# Minibinder edits against a DUF3783 domain-containing protein

The target is a DUF3783 domain-containing protein from Eubacteriales.

Target sequence: MGMLLAYELEKGTERELKDLAAALGHQVKIVGSSNYGDPLGYVAGIAGFKKSGIRDTEGKLGSEMLVFCGLDREAMDLLLAGLRERKLQIPLKAVITPHNIQWTSRMLYQELKKEHETMTAMKKSPL

Starting binder sequence: MSPIEEMERLLRENPKFREYVRVILKRRGLSFDPGKESVEEIVDKLLSVLLQVDDFMKENILQ

Co-folded model of the target and the binder:
């Protein structure tokens, strides 16, 4: 089953996410800032990934973030439907891939934030 | 309609959504060629950047 990494969620959102994940058979790990400098693979508990030994010193990310690991297409569809049904609006979401599994949570956050800003500007353009 | 089915529908039917997806995939160094790639192949690539399209889908559902 899958693993969900939860970052800086409001407490009500965290509770609802845990209930949804349990109903779908997924684990949830609440990621604290002490691990923001560790590889995503380590944070997700994937064999072969080690703690970085480097302390992240930049503090809170500043936004809610949810990262999915080990969900196939059907599992992802059910999870996204569940988030919608419960009205859980988490602004930054990503999937762990072979491309980003070595990234830290801090690096992932910064990339998602830049992408969100780009896409927000694009939604306003005529098409 | 499930969220993934909605992505597939929007990829087939909505030029603005296709451009949105093209930009996201290009920023990640991924190809986007609907003439050569199936909608399912494009959605597999999109799942790695799912967050950025979610707000677009909600707006289109509420129309």
């Amino acid at each position: 089953m899958g693993m969900l990494l939860a970052y800086e969620l409001e407490k009500g959102t965290e509770r609802e996410l845990k209930d949804l994940a349990a109903a779908l058979g997924h684990q949830v790990k609440i990621v604290g800032s002490s691990n923001y400098g560790d590889p995503l693979g380590y944070v997700a508990g994937i064999a072969g990934f080690k703690k970085s030994g480097i302390r992240d010193t930049e503090g809170k990310l500043g936004s809610e973030m949810l990262v999915f690991c080990g969900l196939d297409r059907e599992a992802m569809d059910l999870l996204l439907a569940g988030l919608r049904e419960r009205k859980l609006q988490i602004p930054l979401k990503a999937v762990i891939t072979p491309h980003n599994i070595q990234w830290t949570s801090r690096m992932l956050y910064q990339e998602l934030k830049k992408e969100h800003e780009t896409m927000t500007a694009m939604k306003k353009s005529p098409l | 309609m499930s969220p993934i089915e909605e992505m597939e529908r929007l990829l087939r039917e909505n030029p603005k959504f296709r451009e949105y997806v093209r930009v996201i995939l290009k920023r990640r160094g991924l190809s986007f060629d609907p003439g050569k790639e199936s909608v399912e192949e494009i959605v597999d690539k999109l799942l790695s950047v799912l967050l950025q399209v979610d707000d677009f889908m909600k707006e289109n559902i509420l129309q």

All structures and effects described here come from computation, and none has been measured experimentally.

## Contacts around target L80 and M119

The first mutant carries L50I in binder helix 3, where the leucine packs against target L80. It is predicted to bind more tightly than the starting design and becomes the best design so far. I50 touches both M76 and L80 of the target, while binder Q52 gains a hydrogen bond to the backbone of target K93 and leaves target E115 and M119. The branched isoleucine probably fits this hydrophobic patch better.

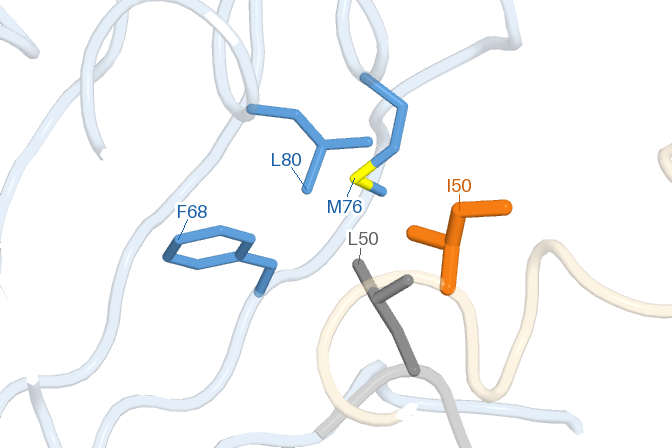
Binder edit L50I beside target F68, M76 and L80, with the old side chain in gray, the new one in orange and target residues in blue. Dashes in these pictures mark polar contacts in a single prediction; the text counts only contacts that most of the models share.

P3V replaces a helix 1 proline that rests on target L80, A81 and R84. A large loss of affinity is expected relative to the best design so far. The mutant cannot be placed reliably on the target, so any cause, such as a poorer fit than the proline ring, is conjecture.

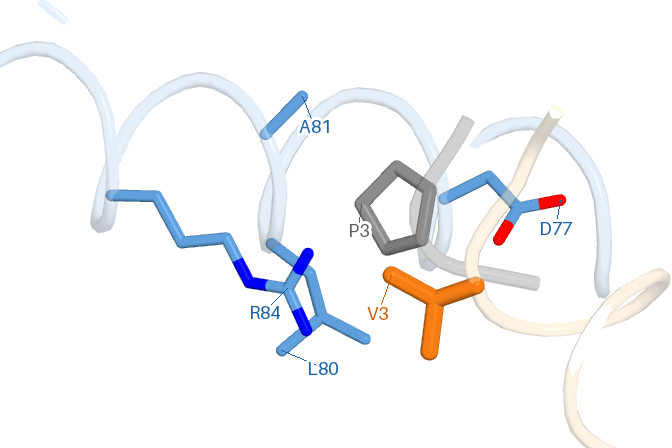
Binder edit P3V with target D77, L80, A81 and R84.

In binder helix 2, Y20H alters a tyrosine lying against target M119 and M122. This mutant is predicted to bind much more weakly. Its binding geometry is uncertain, but the smaller, more polar histidine may cover the methionines less well.

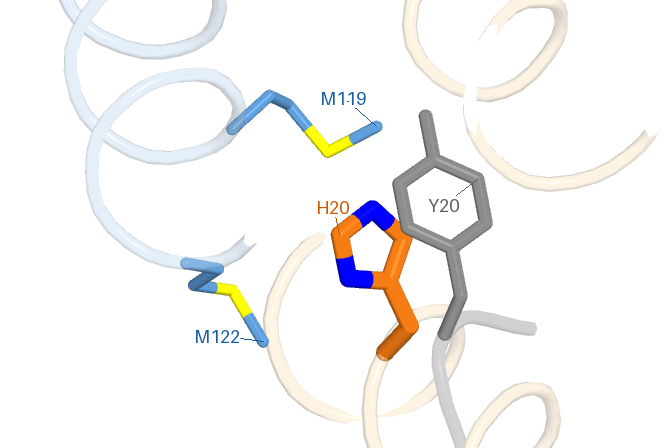
Binder edit Y20H with target M119 and M122.

## Along binder helices 2 and 3

M57Y changes a helix 3 methionine that only grazes target R84. The edit is expected to reduce affinity sharply. Y57 finds no persistent partner on the target, and binder K58 loses its packing against target R84. These small changes do not explain so large an effect.

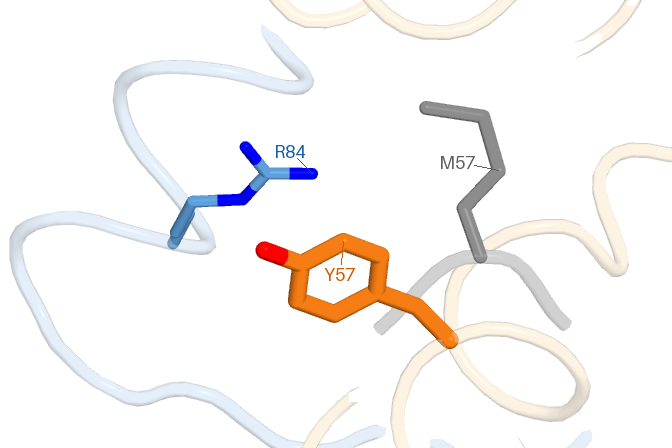
Binder edit M57Y near target R84.

I50M revisits the binder isoleucine that packs on target M76 and L80. Much weaker binding is predicted. Methionine reaches the same residues, but binder Q52 loses its hydrogen bond to target K93, and binder D54 and K58 part from target L80 and R84, respectively. Shape seems to matter beyond hydrophobicity, and a long, flexible side chain may seat helix 3 less well.

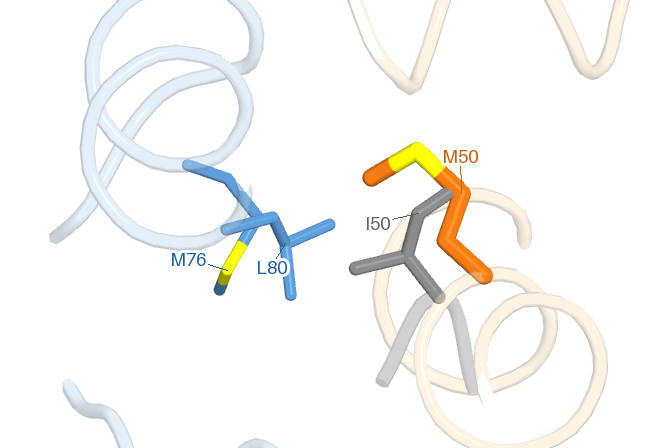
Binder edit I50M with target M76 and L80.

D55E lengthens a helix 3 aspartate that forms a salt bridge with target K93. Although the charge is conserved, the mutant is predicted to bind far more weakly. The binder shifts, the bridge disappears, and E55 merely brushes target H116 and K123. The hydrogen bond from binder Q52 to target K93 also goes. The extra methylene probably carries the carboxylate out of position.

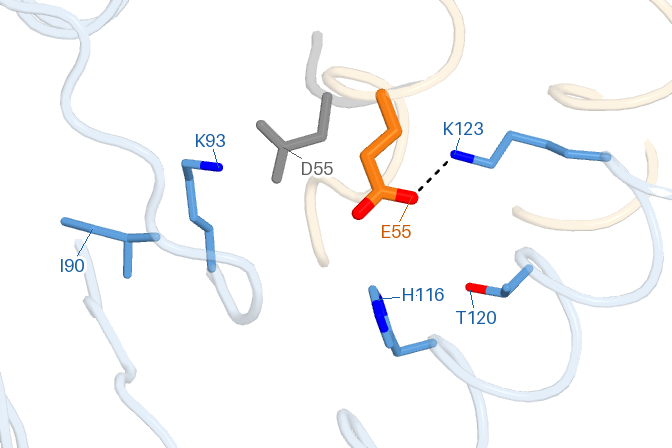
Binder edit D55E with target I90, K93, H116, T120 and K123.

I24T replaces a helix 2 isoleucine packed against target E115 and M119. It is expected to reduce affinity greatly. No dependable model of the complex emerges, though a shorter side chain bearing a hydroxyl would plausibly provide less nonpolar surface for the target methionine.

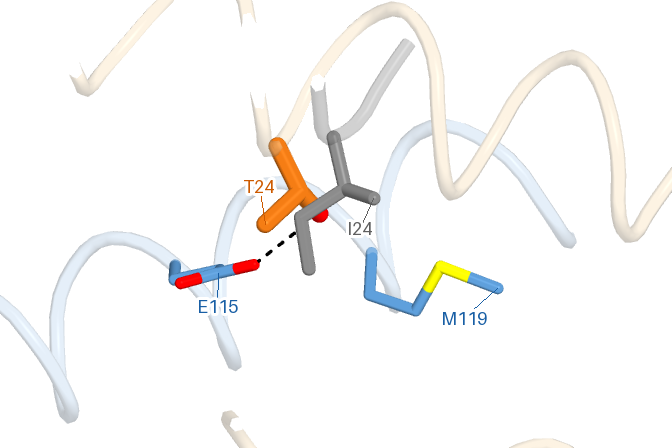
Binder edit I24T with target E115 and M119.

D54Y exchanges a helix 3 aspartate that touches target L80 and forms a salt bridge with target R84. The edit is expected to enhance affinity and joins L50I in the best design so far. Y54 itself makes only glancing contact with target R84. Elsewhere, the backbone of binder M1 forms a hydrogen bond with target R84, binder I4 reaches target M76, and binder Y20 forms a hydrogen bond to the backbone of target K123. Binder R27 loses its salt bridge with target E115. The benefit may therefore come from a resettling of the interface more than from the ring's own contacts.

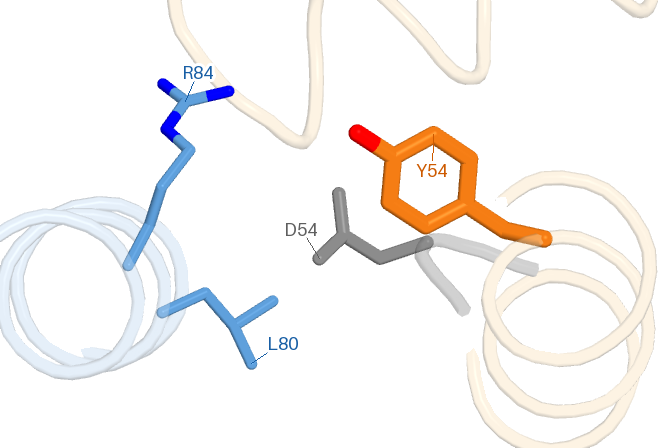
Binder edit D54Y with target L80 and R84.

D44A shortens a helix 3 aspartate that, at this stage, scarcely touches target R73. The mutant is predicted to bind more weakly. A44 makes only marginal contact with target V95 and T97, and binder I24 leaves target T118. The aspartate forms a salt bridge with target R73 in several other models, so its charge may help even when the pairing is loose.

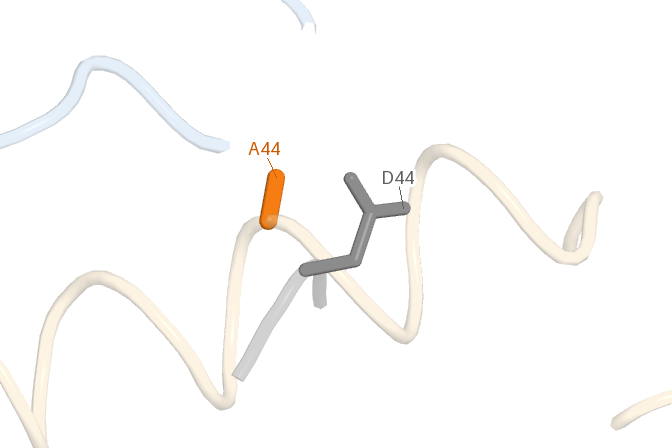
Binder edit D44A, with the old binder superimposed on the new pose and no target residue close enough to draw.

L51K changes a helix 3 leucine that packs on target L80 and K93. Predicted binding is much weaker. The lysine still touches both residues but brings its positive charge close to that of target K93. Repulsion, together with the cost of placing a charge against a hydrophobic surface, probably outweighs new hydrogen bonds elsewhere, including one from binder S48 to the backbone of target V95.

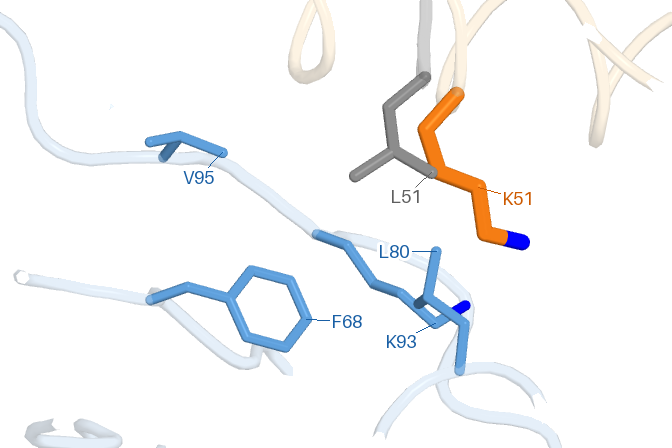
Binder edit L51K with target F68, L80, K93 and V95.

## The N-terminal end of binder helix 1

I4L alters an isoleucine that packs on target R73, M76 and D77 and whose backbone forms a hydrogen bond with target D77. Affinity is expected to stay about the same, and the edit is not retained. L4 loses target M76 but keeps the other interactions, while binder D44 gains a salt bridge with target R73. The site appears to accept either isomer, and the backbone bond requires neither in particular.

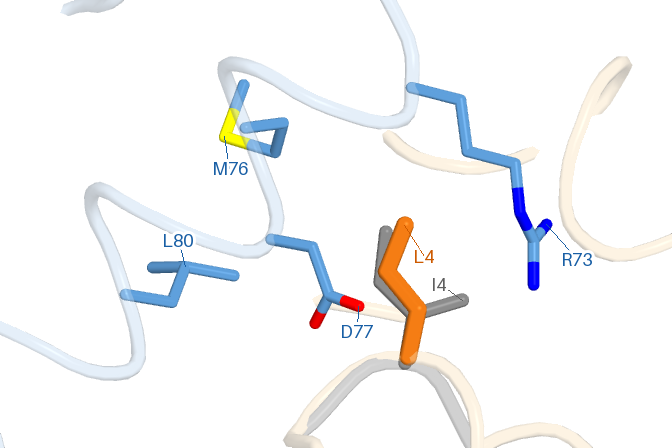
Binder edit I4L with target R73, M76, D77 and L80.

P3I returns to the binder proline lying on target L80, A81 and R84. The mutant is predicted to bind about as tightly as the best design so far, which stays unchanged. I3 keeps target L80 and R84 but not A81, and binder M1 loses its hydrogen bond to target R84. The proline ring thus seems dispensable if another side chain covers enough of the same surface.

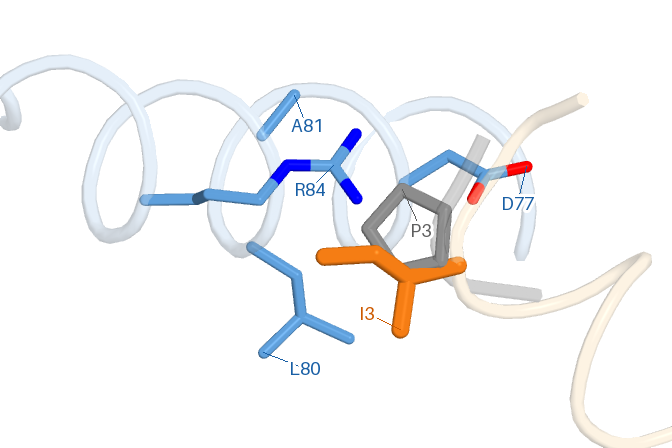
Binder edit P3I with target D77, L80, A81 and R84.

## Target K93, E115 and the interface margins

Q52R replaces a helix 3 glutamine that packs on target L112 and forms a hydrogen bond to the backbone of target K93. Tighter binding is predicted, and this mutant becomes the best design so far. R52 preserves both interactions, adds packing against target K93 and E115, and forms a salt bridge with target E115. Binder S48 also gains a hydrogen bond to the backbone of target V95. Arginine probably suits the site because it can donate to the target strand while pairing with an acid on the nearby helix.

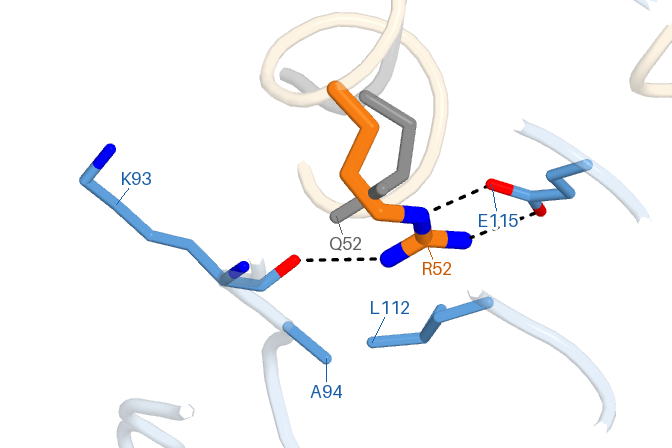
Binder edit Q52R with target K93, A94, L112 and E115.

P3V is next made in a binder carrying L50I, D54Y and Q52R, whose proline still touches target L80, A81 and R84. It is expected to reduce affinity, though less severely than before. This time the binder can be placed: V3 packs on target L80 and its backbone forms a hydrogen bond with target D77, but target A81 and R84 are lost. Since the tolerated isoleucine also misses target A81, valine's failure to reach target R84 is the likelier cause.

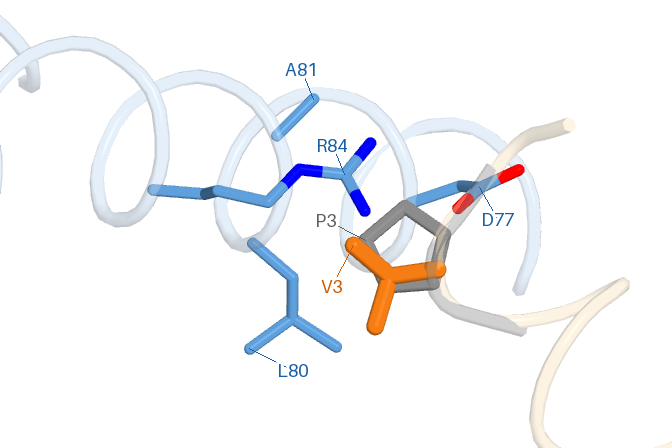
Binder edit P3V in the Q52R background, with target D77, L80, A81 and R84.

R22E reverses the charge of a helix 2 residue that has no stable contact with the target. The mutant is predicted to bind more weakly. E22 likewise has no partner, but binder R52 moves its hydrogen bond from the backbone of target K93 to that of target L112, and binder S48 loses its bond to target V95. The effect appears indirect, and the contacts do not show how it is transmitted.

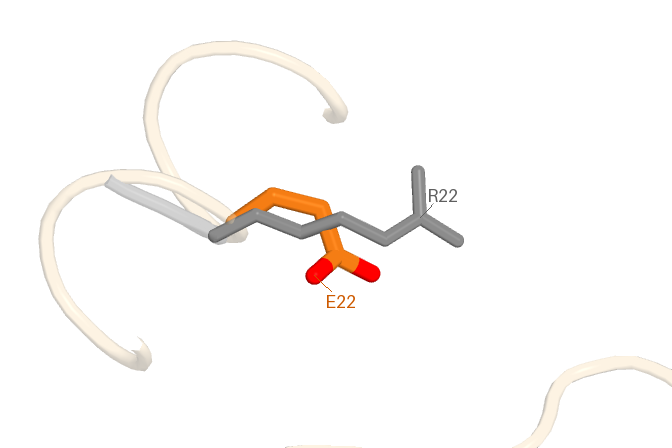
Binder edit R22E, with no target residue close enough to draw.

E40W alters a helix 3 glutamate in faint contact with target R73. A steep fall in affinity is expected. The tryptophan makes no lasting contact, binder R52 again leaves target K93, and binder R27 loses target T118 and approaches the like charge of target K114. Removing an acid near target R73 may contribute, but the size of the loss remains unexplained.

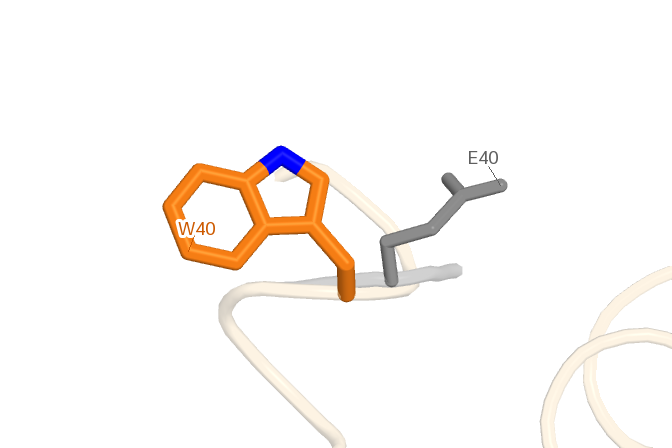
Binder edit E40W, with no target residue close enough to draw.

## The complete interface

The best design overall combines L50I, Q52R and D54Y. It is predicted to bind much more tightly than the starting design, and its interface is modelled with confidence.

Final binder sequence: MSPIEEMERLLRENPKFREYVRVILKRRGLSFDPGKESVEEIVDKLLSVILRVYDFMKENILQ

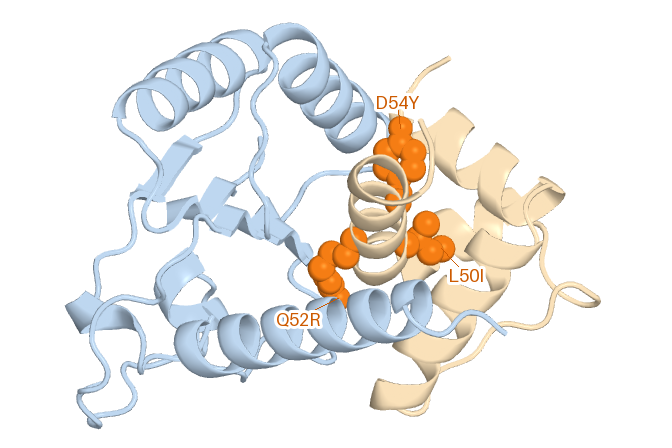
The final complex, with the target in pale blue, the binder in pale orange and side chains that differ from the start as orange spheres.

The predictions favor nonpolar coverage of the target surface around M76 and L80. This calls for proline or isoleucine at binder position 3, isoleucine or leucine at 4, and leucine at 51. Isoleucine is preferred at 50 and tyrosine at 54, although neither holds a steady target contact in the final model, so their roles may be partly indirect. On the other side of the interface, target M119 and M122 appear to need large hydrophobic partners, with binder Y20 covering both and binder I24 resting on the former.

Among polar groups, the predictions favor arginine at binder position 52, linking the backbone of target K93 to target E115, and aspartate at 55, paired with the side chain of target K93. Acids at binder positions 40 and 44, toward target R73, are also worth keeping.

The choices to avoid are valine at binder position 3, smaller and more polar residues at 20 and 24, methionine at 50, lysine at 51 and glutamate at 55. Positions with little target contact should not be assumed free to vary, since R22E, E40W and M57Y are all expected to reduce affinity.